Side-chain swaps in a nanobody against a YgiT-type zinc finger protein

The target, a bacterial YgiT-type zinc finger domain-containing protein: MNCINCCLEEQFTIVVKNKVQFNNVPVKQCVNCEQKEFAMRDLLILEHYAKQGLEKEEVEFEDISVAYQNMSINELISYSPLQ

The starting binder, a nanobody of 120 residues: QVQLQESGGGLVQAGGSLRLSCAASGSNFIILSAGWYRQAPGKEREFVAGITRDGSTNYADSVKGRFTISRDNDTVYLQMNSLKPEDTAVYYCAALVLELDDEFVLDEYWGQGTQVTVSS

The site spans a target strand running through F12, I14, V15 and V16, a helical face carrying M40, L43, L44, E47, A50 and K51, and loop residues including K17, K36, F38 and Y79 to L82. The binder's CDR3 loop pairs with the strand through backbone hydrogen bonds, while CDR1 and CDR2 lie mostly against the helical face. Residues are numbered sequentially along each chain, not by an antibody scheme.

All structures and binding effects here are predicted by computer, and none is measured in a laboratory. Each candidate makes one swap in the reference, the best design so far, and is compared with it.

When F104L is introduced in CDR3, the predicted complex is tighter. The phenylalanine lies against target F12, I14, K36 and F38. Leucine gives up F38 but keeps the others, along with the backbone hydrogen bond to target V15. Elsewhere, binder S33 gains a hydrogen bond to the backbone of target P81. A smaller, nonaromatic hydrophobe may simply sit more comfortably beside the strand. This candidate becomes the reference.

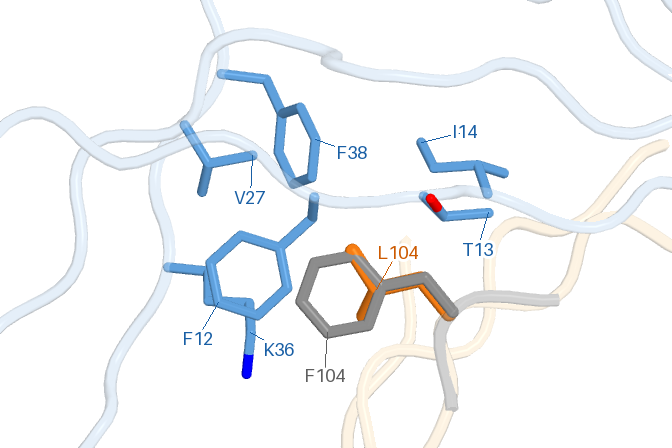
F104L beside target F12, I14, K36 and F38, with the old side chain in gray, the new one in orange and target residues in blue. Here and below, any dashes link polar atoms that lie close in one sampled model; some don't hold up in repeat predictions, and the text doesn't count them.

What happens to predicted binding with L32W is that it drops sharply. In CDR1, leucine touches target L43 and E47, whereas tryptophan keeps only L43 and the whole binder shifts. Binder F47 and N58 now meet target Y79, and binder D54 meets target M40, but binder S33 loses its hold on target E47 and P81. The large indole ring probably cannot fit against the helix without displacing its neighbors. L32 stays.

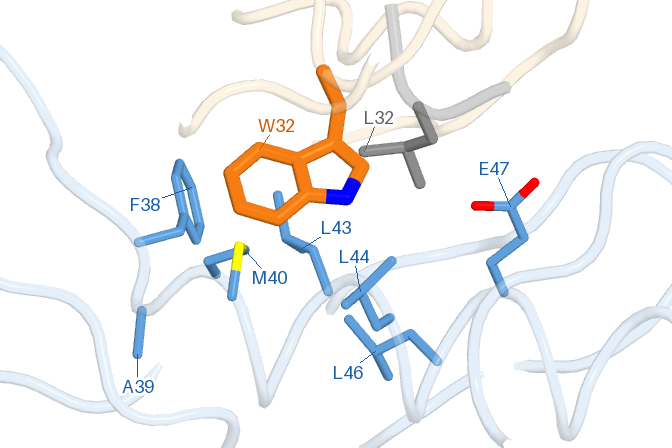
L32W with target M40, L43, L46 and E47.

With L104Q, predicted binding deteriorates relative to the reference. Glutamine still reaches target F12 and I14 and keeps the backbone bond to V15, but loses K36, which binder L100 picks up. The bond from binder S33 to target P81 also goes. A polar amide is likely a poorer partner than leucine for these greasy side chains, so the reference keeps L104.

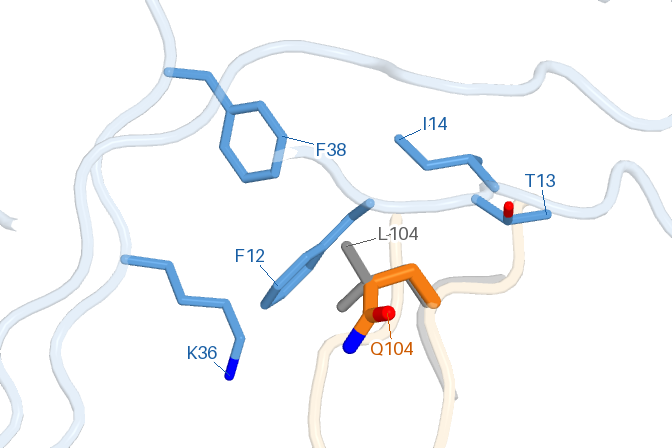
L104Q with target F12, I14, K36 and F38.

Under R53D, predicted affinity for the target goes down steeply. Arginine in CDR2 rests on target M40 and L43, but the aspartate candidate yields no reliable complex, so there are no new contacts to read. Plausibly, arginine can offer this hydrophobic patch its long carbon stem, while aspartate brings a negative charge close to it, with target E47 and binder D54 nearby. The swap is dropped.

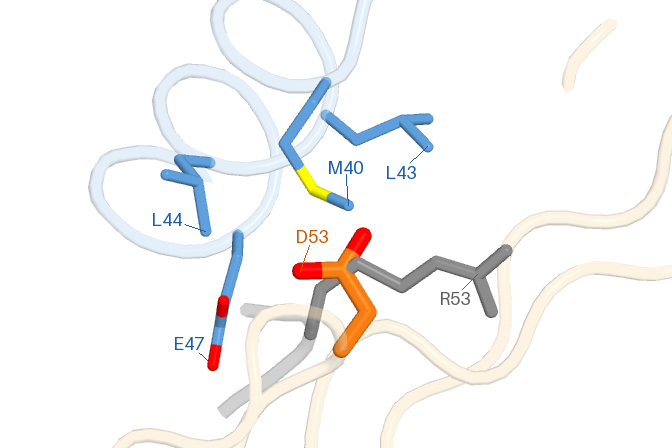
R53D, laid onto the earlier design's pose, with target M40, L43, L44 and E47.

The L106Y variant of the binder is predicted to lose much of its affinity. Leucine nestles against target I14 and V16, while its backbone hydrogen-bonds to V15 and K17. With tyrosine, the binder cannot be placed on the target with any certainty. One inference is that the space between strand and helix is too tight for a ring with a polar tip. The reference is unchanged.

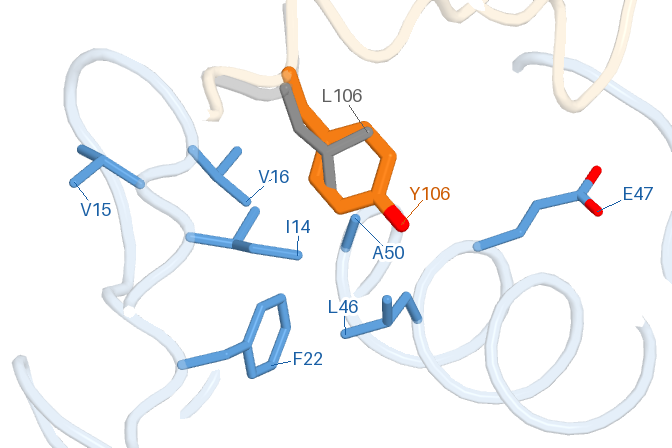
L106Y with target I14, V16, F22, L46 and A50.

Should V105F be made, recognition of the target is expected to continue about unaltered. Valine only grazes target V15, and phenylalanine lies more fully against it. Binder L32 and L106 add contacts with target L46 and A50 respectively, while binder S33 loses its packing against target P81. Side chains alternate sides along a strand, so 105 probably faces away from the surface its neighbors fill. V105 is retained.

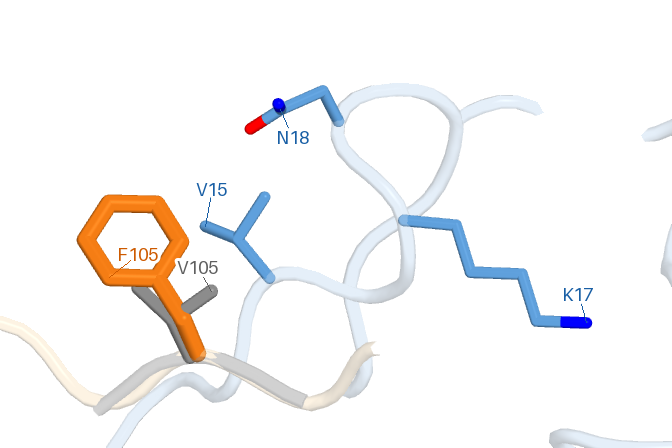
V105F with target V15, K17 and N18.

When R53V is introduced, the modelled complex is tighter. Valine keeps arginine's contacts with target M40 and L43 and adds L44, and neighboring binder D54 now reaches M40 too. A compact, uncharged side chain seems to suit this hydrophobic face better than either charged residue tried. The gain comes even though binder S33 loses its hydrogen bond to target P81, so that bond looks dispensable. The reference now carries R53V+F104L.

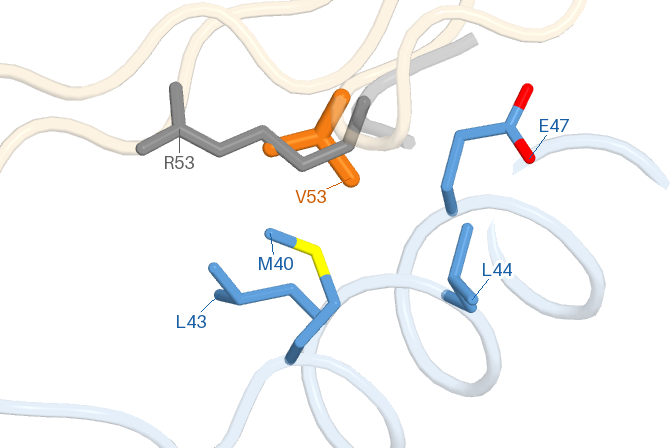
R53V with target M40, L43, L44 and E47.

What happens to computed binding with S33A is that it falls a long way. In the current reference, this CDR1 serine hydrogen-bonds to target E47 and K51 and touches P81. Alanine, lacking the hydroxyl, keeps only a nonpolar contact with E47. Binder L96 also loses target K51 and binder L106 loses target I14, and new contacts by binder T52 and L104 do not compensate. The hydroxyl probably supplies a partner for charged groups that the interface partly shields from water. S33 stays.

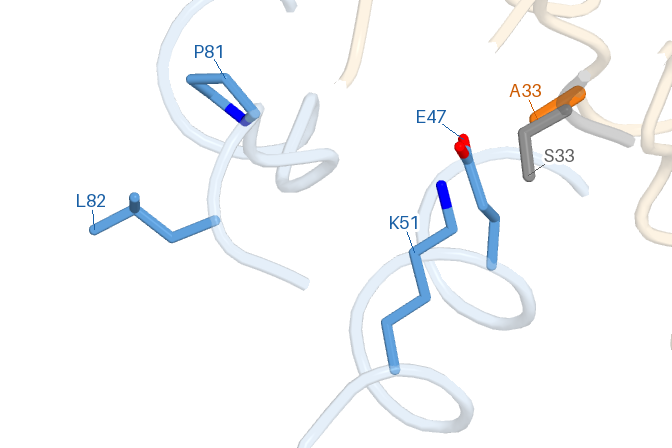
S33A with target E47, K51 and P81.

With L106I, predicted binding improves on the reference. Isoleucine preserves the contacts with target I14 and V16 and the backbone bonds to V15 and K17, and it also reaches A50 on the helix. Elsewhere, binder I30 gains target L43 and binder L96 loses target K51. Isoleucine branches close to the backbone, which favors a strand conformation and may fill the space better without tyrosine's bulk. The swap joins the reference.

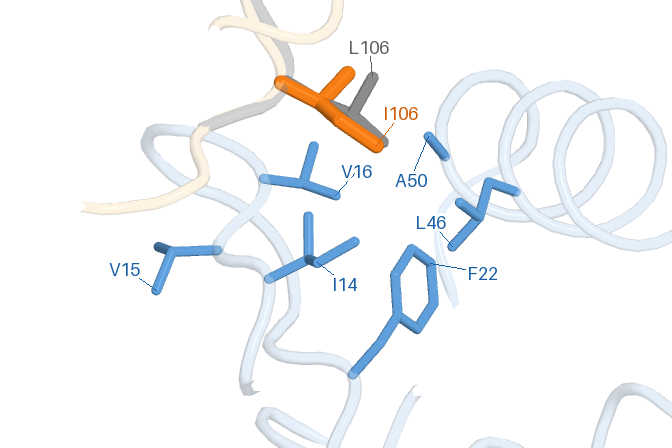
L106I with target I14, V16, F22 and A50.

Under N58S, predicted affinity holds roughly steady. The CDR2 asparagine just brushes target Y79, S80 and P81, and serine settles against P81 alone. Trading one small polar residue for another at the rim of the site apparently matters little, and N58 remains.

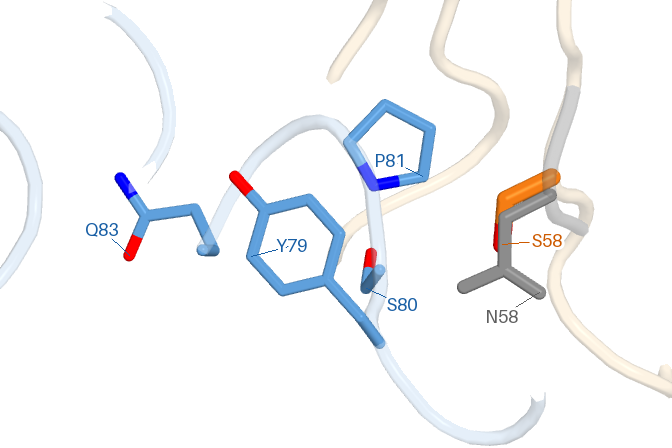
N58S with target Y79, S80 and P81.

The L100I variant is predicted to keep about the same affinity. Leucine in CDR3 touches target F38, and isoleucine touches both F38 and K36. Binder L96 regains target K51, and binder L104 reaches target F38. These added contacts bring no clear benefit, which suggests that either isomer covers the aromatic ring adequately. The reference keeps L100.

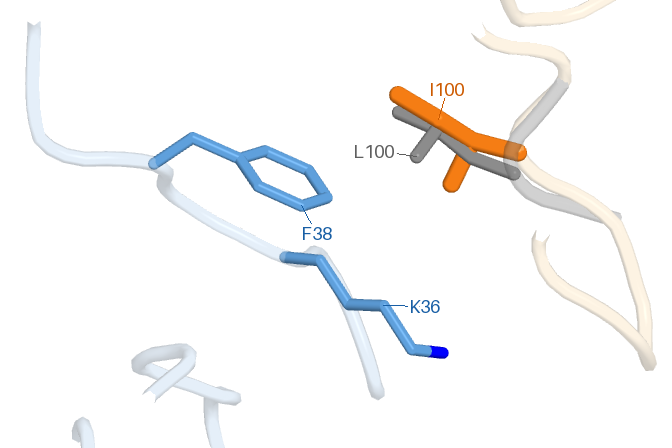
L100I with target K36 and F38.

Should V105F be made again, now with V53 and I106 in place, predicted recognition is still essentially unaltered. Valine skims target V15 and K17, and phenylalanine skims I14 and V15. Neither is well buried, which fits the idea that this side chain points mostly outward. The swap is not kept.

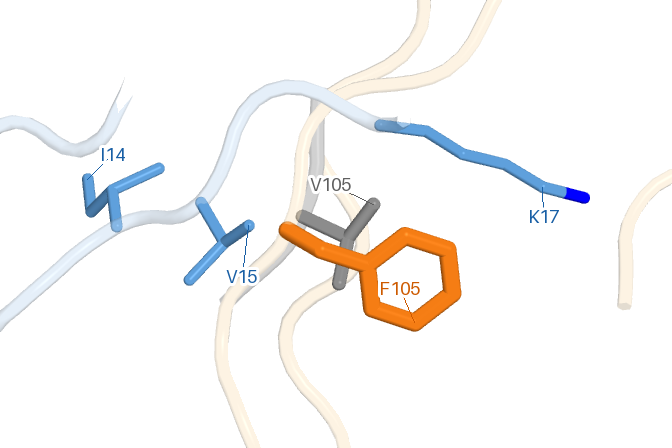
V105F with target I14, V15 and K17.

When L96I is introduced, the predicted complex is about as tight as before. Leucine, near the start of CDR3, rests on target E47, while isoleucine leans on K51 and L82 instead. One set of contacts seems to stand in for the other, and L96 stays.

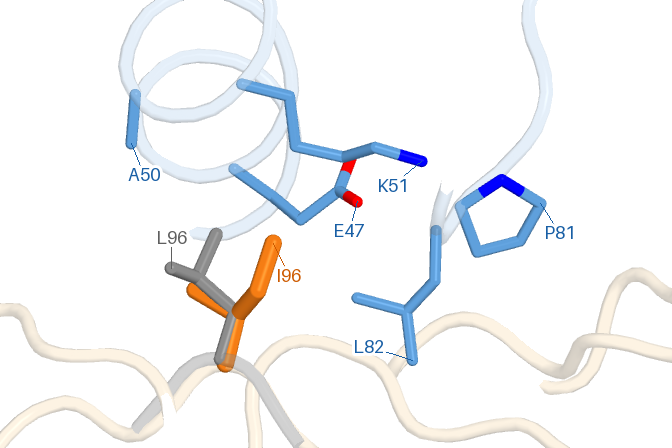
L96I with target E47, K51 and L82.

What happens to predicted binding with V53R is that it goes down. Restoring arginine keeps target M40 and L43 but gives up L44, and binder D54 loses target M40. Binder S33 gains a hydrogen bond to target K51, and binder T52 and N58 touch target P81, but these do not make up the difference. The reversal supports the reading that this patch prefers a compact hydrophobe. V53 is retained.

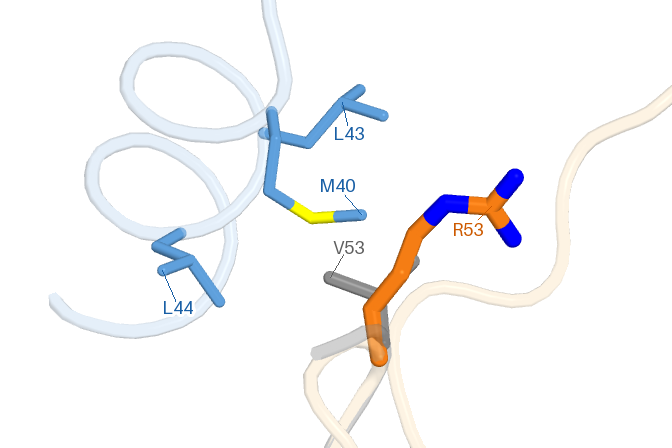
V53R with target M40, L43 and L44.

With N58K, predicted binding persists roughly unchanged. Where asparagine only brushes the target loop, lysine lies along Y79 and P81 and hydrogen-bonds to the backbone of Y79. An exposed bond competes with water and restrains a flexible side chain, which may be why it brings no clear gain. The reference keeps N58.

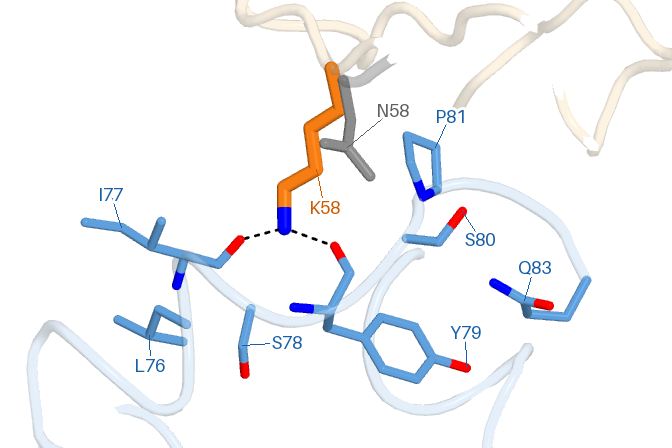
N58K with target Y79, S80 and P81.

Under V105M, computed affinity holds about steady. Methionine rests against target K17, where valine makes only glancing contact with V15 and K17. As with phenylalanine, a larger hydrophobe seems to find little to bury here, so V105 stays.

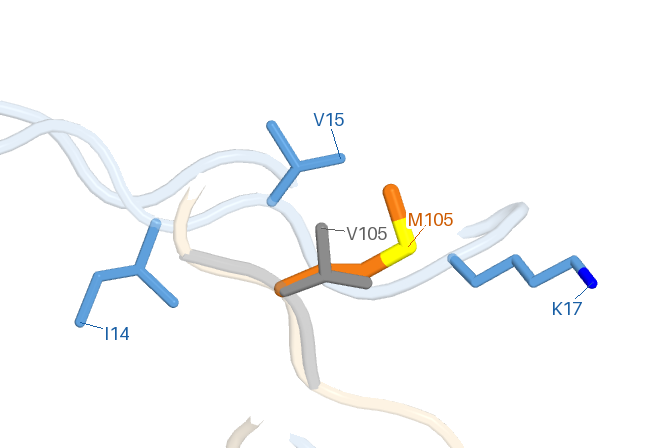
V105M with target I14, V15 and K17.

The best design overall is R53V+F104L+L106I. It is predicted to bind far better than the starting nanobody, and its interface is modelled with confidence.

Its sequence: QVQLQESGGGLVQAGGSLRLSCAASGSNFIILSAGWYRQAPGKEREFVAGITVDGSTNYADSVKGRFTISRDNDTVYLQMNSLKPEDTAVYYCAALVLELDDELVIDEYWGQGTQVTVSS

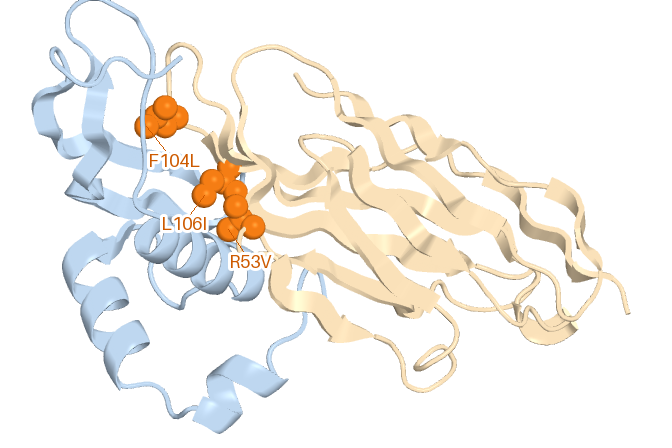
The whole final complex, with the target in pale blue, the binder in pale orange and the side chains changed from the start as orange spheres.

Along the target strand, the predictions favor a CDR3 that pairs its backbone with V15 and K17 and presents medium-sized aliphatic side chains. Binder position 104 does best with leucine against target F12, I14 and K36, and position 106 with isoleucine against target I14, V16 and A50. Binder I30, L98 and L100 cover target F38, and binder D107 forms a salt bridge with target K17, though of these only L100 is tested.

On the helical face, the predictions favor valine at binder position 53 against target M40, L43 and L44, leucine at 32 against target L43 and E47, and serine at 33, whose hydroxyl bonds to target E47. They argue against bulky rings at 32 and 106, glutamine or phenylalanine at 104, a charge at 53, especially aspartate, and removing the hydroxyl at 33. Binder positions 58, 96, 100 and 105 tolerate the swaps tried, but extra contacts there bring no clear predicted gain.